Side-chain swaps in a nanobody against Salmonella SpaK

The target is the surface presentation of antigens protein SpaK, from Salmonella typhimurium: MQHLDIAELVRSALEVSGCDPSLIGGIDSHSTIVLDLFALPSICISVKDDDVWIWAQLGADSMVVLQQRAYEILMTIMEGCHFARGGQLLLGEQNGELTLKALVHPDFLSDGEKFSTALNGFYNYLEVFSRSLMR

The starting binder is a nanobody, numbered sequentially along its chain: EVQLVESGGGLVQPGGSLRLSCAASGFTFSLYFMGWFRQAPGQEREFVALIALGGGGTDYSDSAKGRFTISRDNAKNTVYLQMNSLKPEDTGVYFCAATRNILVSRSSSSFAYWGQGTQVTVSS

Every structure and binding effect here is a model's prediction, and experiments might show otherwise.

1. We begin with Asp59→Val in the binder's CDR2. The starting design cannot be placed reliably on SpaK, so Asp59 has no assigned partners. Computed binding goes down. The variant's placement is also uncertain, leaving no contacts to explain the drop, and the starting design remains the current lead.

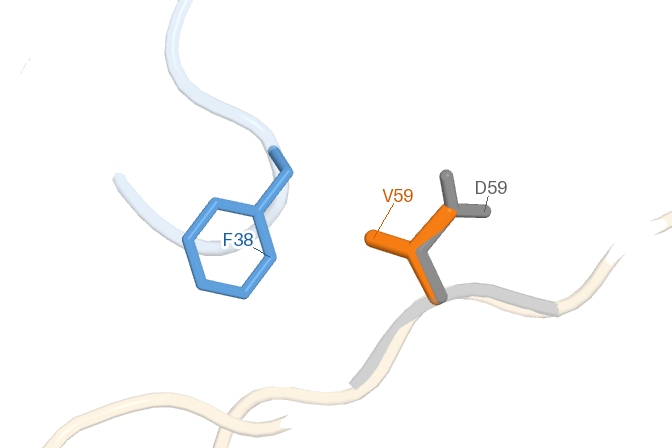
Asp59→Val near target Phe38, with the old binder laid onto the new pose, the old side chain gray, the new one orange and target residues blue. Dashes in these pictures mark polar contacts in a single prediction; some don't hold up in repeat predictions, and the text doesn't count them.

2. Next come Gly54→Gln in CDR2 and Ser109→Gly in CDR3, again without known contacts beforehand. This is a better predicted binder and becomes the current lead. A defined pose emerges: Gln54 lies against target Asn124 and Glu127, hydrogen bonding to the first through its side chain and the second through its backbone. Gly109 only grazes target Gly18 and Asp20. Glutamine may anchor CDR2 on the helix, but neither swap is tested alone.

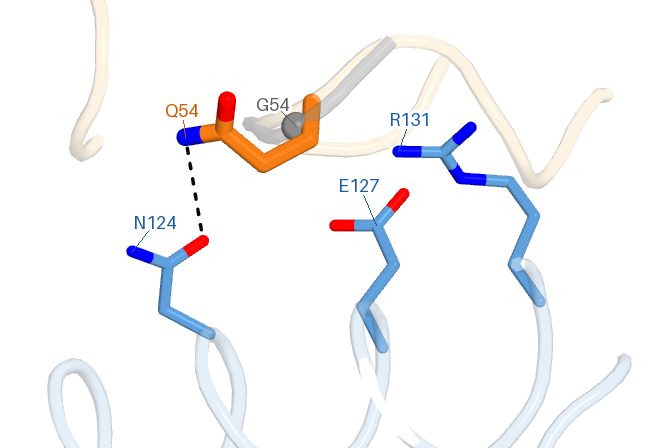
Gly54→Gln with target Asn124, Glu127 and Arg131.

3. This variant combines Leu31→Asp in CDR1, Leu53→Phe in CDR2 and Val104→Gly in CDR3. The Leu31 backbone hydrogen bonds to target Asn120, Leu53 rests on target Tyr123 and Asn124, and Val104 meets target Phe38. Computed binding goes down sharply, and we keep none of them. No dependable pose remains, so we cannot apportion the blame.

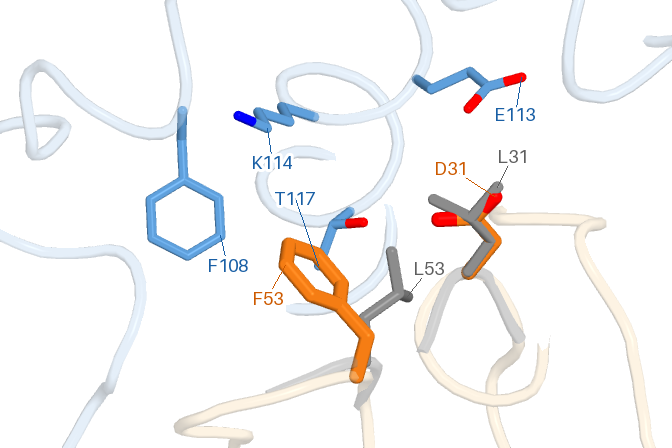
Leu53→Phe and Leu31→Asp, with the old binder laid onto the new pose, and target Phe108, Glu113, Lys114 and Thr117.

4. Ala52→Ser adds a hydroxyl to a CDR2 residue that touches target Tyr123. Computed binding is about the same, so the current lead stands. Ser52 contacts target Phe38 and hydrogen bonds to target Glu127 and Arg131, while Gln54 leaves target Asn124 and Leu31 loses its bond to target Asn120. The gains and losses plausibly cancel.

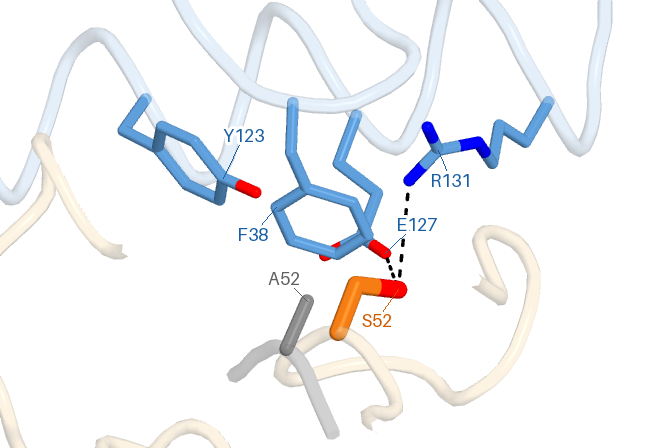
Ala52→Ser with target Phe38, Tyr123, Glu127 and Arg131.

5. Now take Leu53→Phe with Asn101→Ser. Leu53 sits on target Tyr123 and Asn124; Asn101, in CDR3, touches target Ser17 and Cys19 and shares a backbone hydrogen bond with the former. The pair is expected to make little difference and is set aside. Phe53 additionally reaches target Asn120 and Ser101 keeps the old contacts, but Gln54 loses its hydrogen bonds to target Asn124 and Glu127, perhaps offsetting any gain.

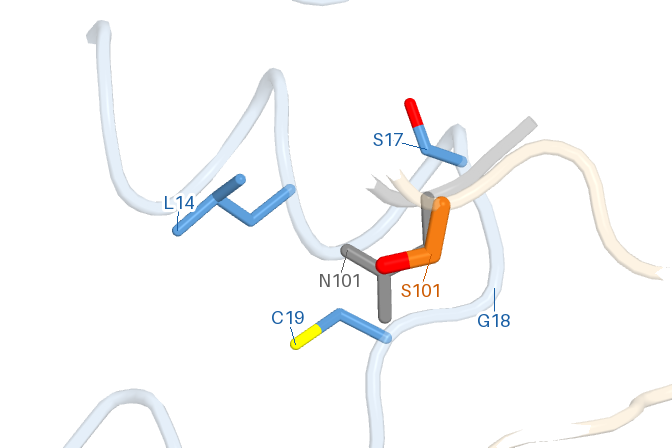
Asn101→Ser with target Leu14, Ser17, Gly18 and Cys19.

6. Ile102→Tyr changes a CDR3 residue nestled among target Leu37, Leu119, Asn120 and Tyr123. The result is a far poorer predicted binder, and isoleucine stays. The pose becomes uncertain, probably because this largely hydrophobic pocket cannot accommodate a bigger ring with a polar tip.

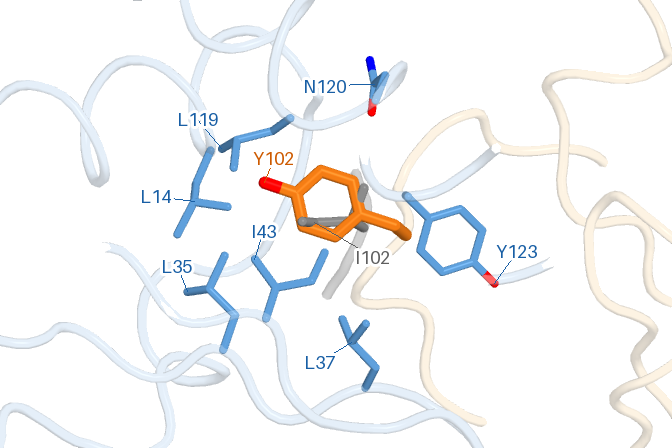
Ile102→Tyr amid target residues including Leu37, Leu119, Asn120 and Tyr123.

7. Gly56→Val adds a side chain where the CDR2 backbone hydrogen bonds to target Glu127. Computed binding goes up, and we carry the swap forward. Val56 keeps that bond and leans on target Glu127 and Arg131. These charged residues have hydrocarbon stems, which likely give valine a useful surface to cover.

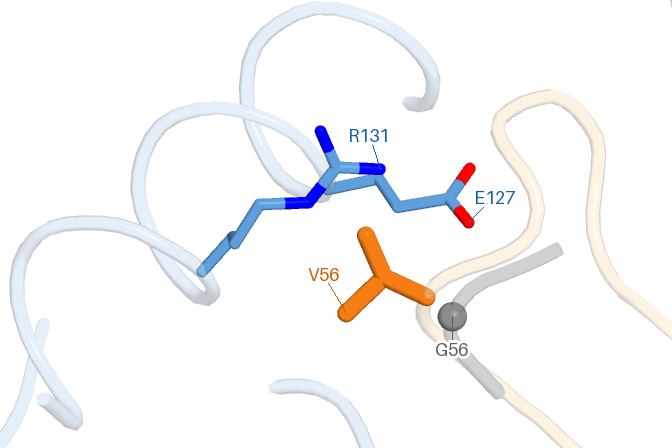
Gly56→Val with target Glu127 and Arg131.

8. Here Ala52→Ser, Leu53→Phe and Leu103→Ile come together. In the current lead, Ala52 touches target Phe38 and Tyr123, Leu53 target Tyr123, Asn124 and Glu127, and CDR3's Leu103 target Leu14. The combination is expected to help, and all three are kept. Ser52 hydrogen bonds to target Glu127, Phe53 extends to target Asn120, and Ile103 shifts to target Cys19. Gln54 also gains contact with target Val128 and a hydrogen bond to target Arg131. CDR2 may fit the helix more closely, though this variant cannot divide the credit.

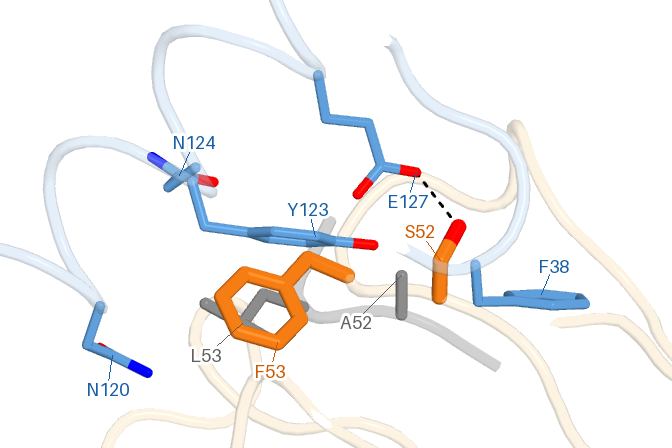
Leu53→Phe and Ala52→Ser with target Phe38, Asn120, Tyr123, Asn124 and Glu127.

9. Phe53→Leu reverses one of those swaps, removing the ring that spans target Asn120, Tyr123 and Asn124. Computed binding goes down steeply, so phenylalanine stays. Leucine keeps the other contacts but falls short of target Asn120. The ring's broader coverage seems important in this setting, although the neutral result of variant 5 suggests that its value depends on its neighbours.

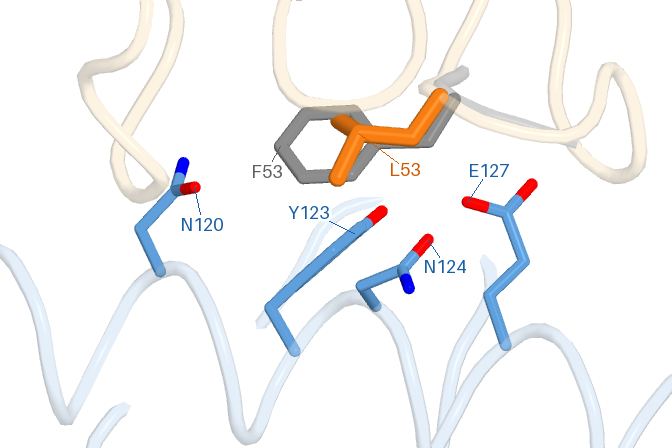
Phe53→Leu with target Asn120, Tyr123, Asn124 and Glu127.

10. Consider Leu31→Asp, Asn101→Ser and Ser107→Tyr. Leu31 contacts target Asn120 and Asn124; Asn101 touches target Ser17 and Cys19 and bonds to the backbone of target Gly18; Ser107, in CDR3, has no regular partner. Computed binding hardly moves, and the current lead stays. Ser101 forms backbone hydrogen bonding with target Ser17, and Tyr107 reaches target Asp20. Against that, Asp31 makes only faint contact and Gln54 loses its bonds to target Arg131, which may even things out.

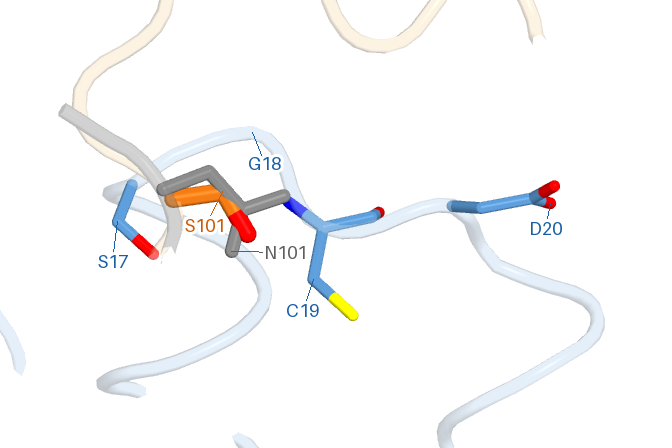
Asn101→Ser with target Ser17, Gly18, Cys19 and Asp20.

11. Asn101→Ser now comes alone, replacing the same asparagine beside target Ser17, Gly18 and Cys19. We get a better predicted binder and a new current lead. Ser101 bonds backbone to backbone with target Ser17, and the binder's Arg100 gains a hydrogen bond to the backbone of target Val16. The smaller side chain may let CDR3 settle better, a benefit that the accompanying swaps apparently mask in variant 10.

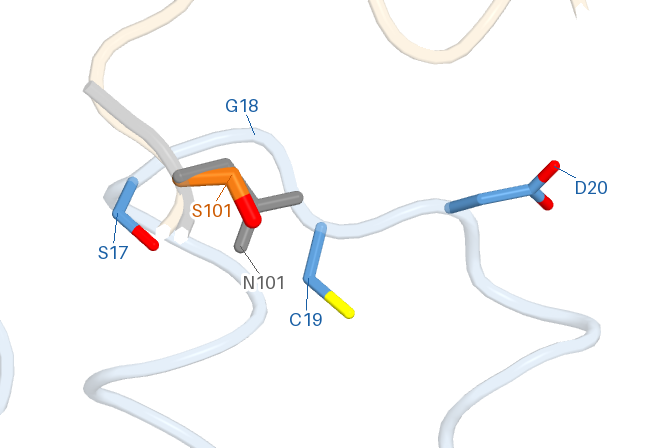
Asn101→Ser beside target Ser17, Gly18, Cys19 and Asp20.

12. Val104→Gly removes a side chain that by now only brushes target Leu23. The swap is expected neither to help nor to hurt, and valine is retained. Gly104 skims target Phe38 while other contacts reshuffle, suggesting that this side chain contributes little here.

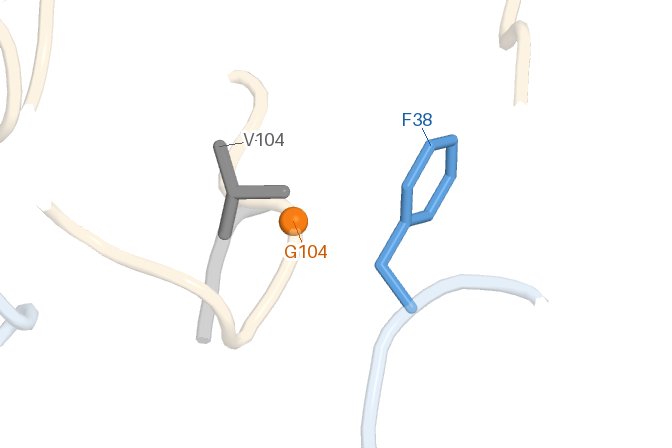
Val104→Gly with target Phe38.

13. Gln54→Asn is paired with Asp59→Val. Gln54 hydrogen bonds to target Asn124, Glu127 and Arg131 and touches target Val128, while Asp59 rests on target Phe38. This is a much poorer predicted binder, and we drop it. No trustworthy pose survives. The shorter amide may miss its partners, but Asp59→Val is already unfavorable in variant 1, so either swap could be responsible.

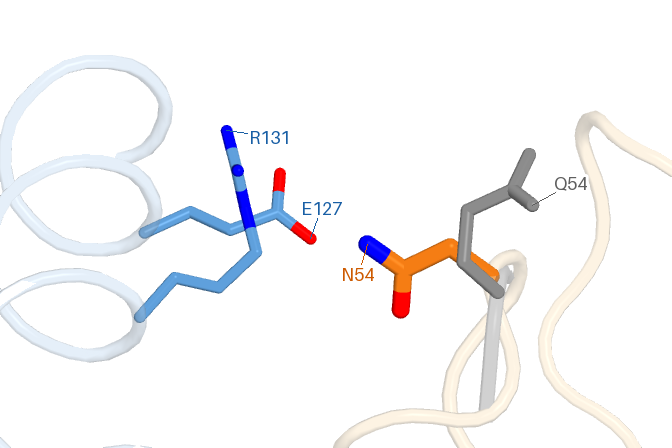
Gln54→Asn with target Glu127 and Arg131, the old binder laid onto the new pose.

14. Phe53→Leu and Ile102→Pro alter two residues that meet target Tyr123, with Phe53 also contacting target Asn124 and Glu127. Together they are expected to hurt badly, and neither is kept. The binder no longer has a clear placement. Losing the ring is costly in variant 9, and proline may add to that by constraining the CDR3 backbone.

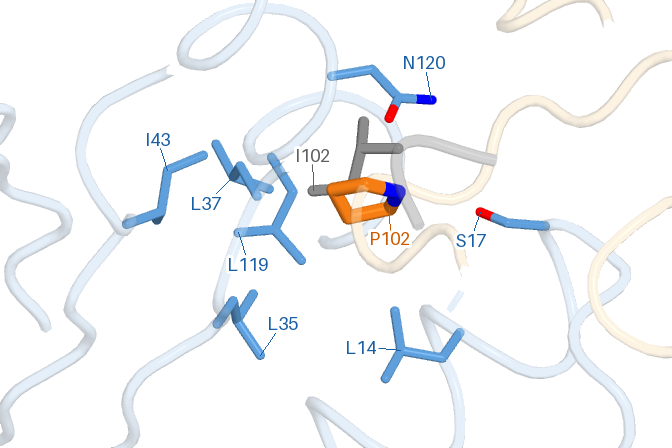
Ile102→Pro amid target residues including Leu14, Leu37, Leu119 and Asn120.

15. Ser105→Phe enlarges a CDR3 residue in glancing contact with target Leu23. Computed binding goes down a long way, so serine stays. Phe105 does settle against that leucine, but the binder's Leu50 leaves target Phe38, and Gln54 and Val56 no longer lie against target Arg131. Making room for the ring may disturb the fit of CDR2.

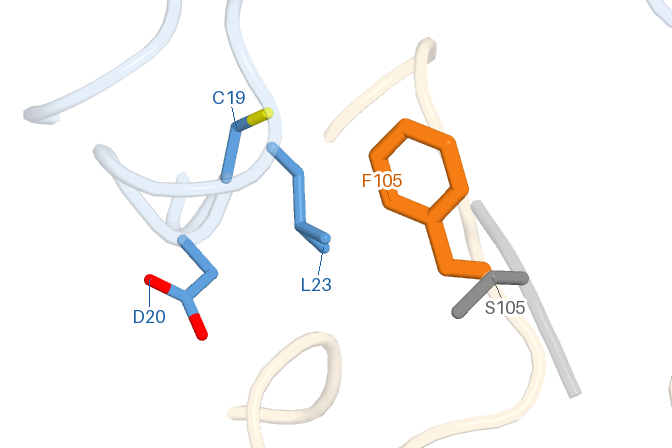
Ser105→Phe with target Cys19, Asp20 and Leu23.

16. Next are Gly57→Val and Ser107→Tyr. Gly57, in CDR2, scarcely reaches target Phe38, Ala39 and Glu127, and Ser107 has no consistent contact. Computed binding goes up slightly, and both swaps join the current lead. Val57 fits against target Phe38, Ala39 and Leu40, Tyr107 covers target Asp20 and Pro21, and Ser105 gains a hydrogen bond to target Asp20. Covering either target loop could explain the small gain.

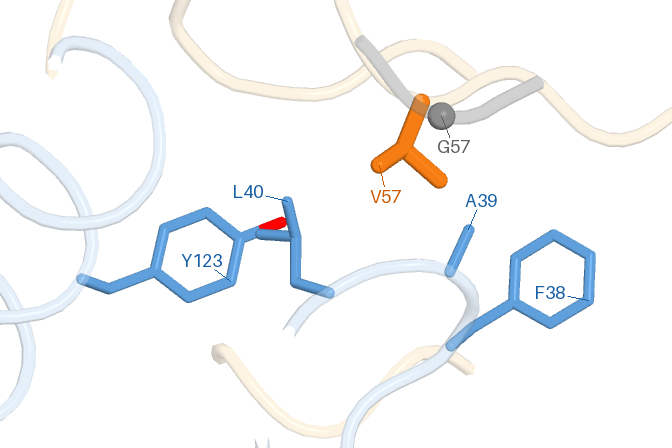
Gly57→Val with target Phe38, Ala39, Leu40 and Tyr123.

17. Gln54→Leu replaces a side chain that hydrogen bonds to target Asn124 and lies along target Glu127 and Val128. Computed binding is essentially unchanged, and glutamine stays. Leucine gives up that bond but preserves the packing and the backbone bond to target Glu127, so these may matter more than the amide does.

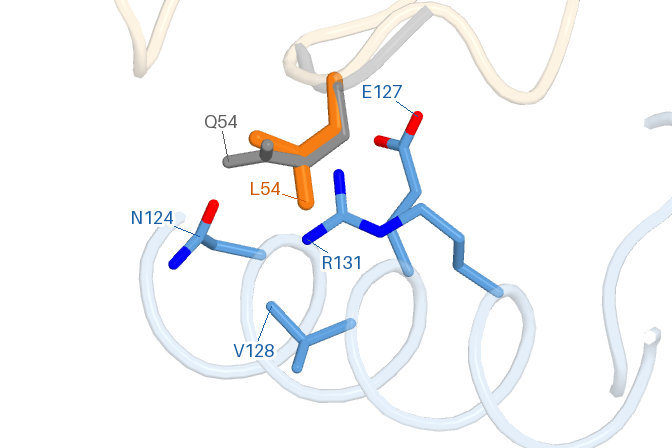
Gln54→Leu with target Asn124, Glu127, Val128 and Arg131.

18. Leu31→Asp comes with Ser105→Leu. Leu31 touches target Asn124, and Ser105 hydrogen bonds to target Asp20. The variant is a comparable predicted binder and is not adopted. Asp31 has no lasting contact and Leu105 just brushes target Gly18. The old contacts may be dispensable, or offset by new ones, such as the bond from the binder's Thr99 to the backbone of target Ser17.

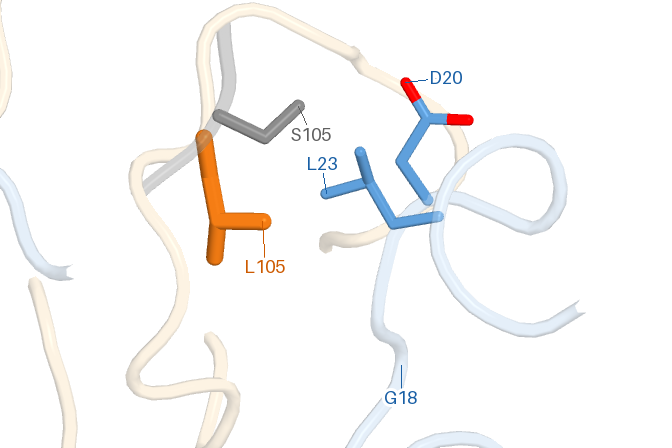
Ser105→Leu with target Gly18, Asp20 and Leu23.

19. Thr58→His changes a CDR2 residue that only grazes target Phe38. It is expected to hurt greatly, and threonine is retained. The pose becomes unreliable, which so slight a contact does not explain; threonine may instead support the shape of CDR2.

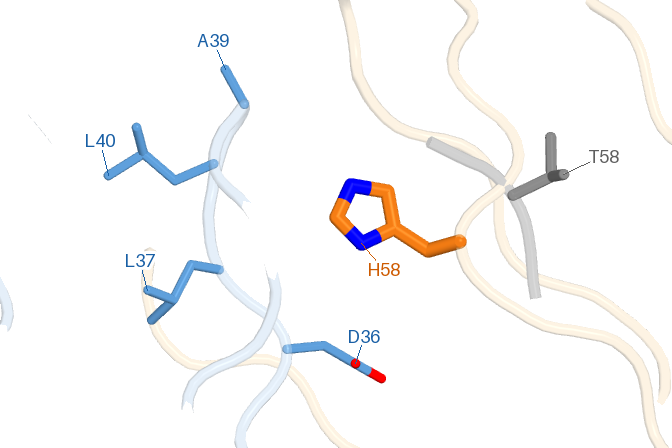
Thr58→His with target Asp36, Leu37, Ala39 and Leu40, the old binder laid onto the new pose.

The best design overall is variant 16, a far better predicted binder than the start, with a confidently modelled interface. It carries Ala52→Ser, Leu53→Phe, Gly54→Gln, Gly56→Val, Gly57→Val, Asn101→Ser, Leu103→Ile, Ser107→Tyr and Ser109→Gly.

Its sequence is: EVQLVESGGGLVQPGGSLRLSCAASGFTFSLYFMGWFRQAPGQEREFVALISFQGVVTDYSDSAKGRFTISRDNAKNTVYLQMNSLKPEDTGVYFCAATRSIIVSRYSGSFAYWGQGTQVTVSS

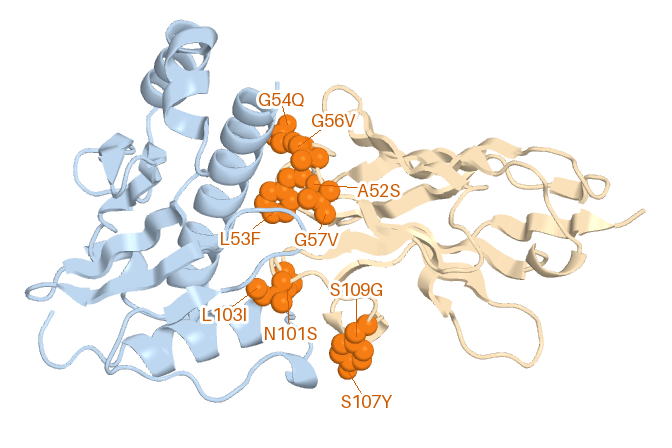
The whole final complex, with the target pale blue, the binder pale orange and side chains that differ from the start as orange spheres.

So what does SpaK want from a binder? Along the target helix from Asn120 to Arg131, the predictions favor a CDR2 that surrounds target Glu127 with hydrogen bonds, from Ser52 and the backbone of binder residues 53 to 56. In that setting they favor phenylalanine at 53, glutamine or leucine at 54, and valine at 56. Valine at 57, against the target's Phe38 loop, and tyrosine at 107, over target Asp20 and Pro21, together add a little.

In CDR3, the predictions favor a small serine at 101, paired with the backbone of target Ser17, and isoleucine at 102, against target Leu119 and Tyr123. On either side, the binder's Arg100 forms a salt bridge with target Glu113 and Ile103 meets target Cys19 and Leu23, though neither is tested alone. Binder positions 31 and 104 appear more forgiving.

The predictions argue against tyrosine at 102, phenylalanine at 105, histidine at 58, valine at 59 and a return to leucine at 53. Proline at 102 and asparagine at 54 are suspect, but each appears only alongside another unfavorable swap. Throughout, a new contact needs to be weighed against what the rest of the modelled interface gives up for it.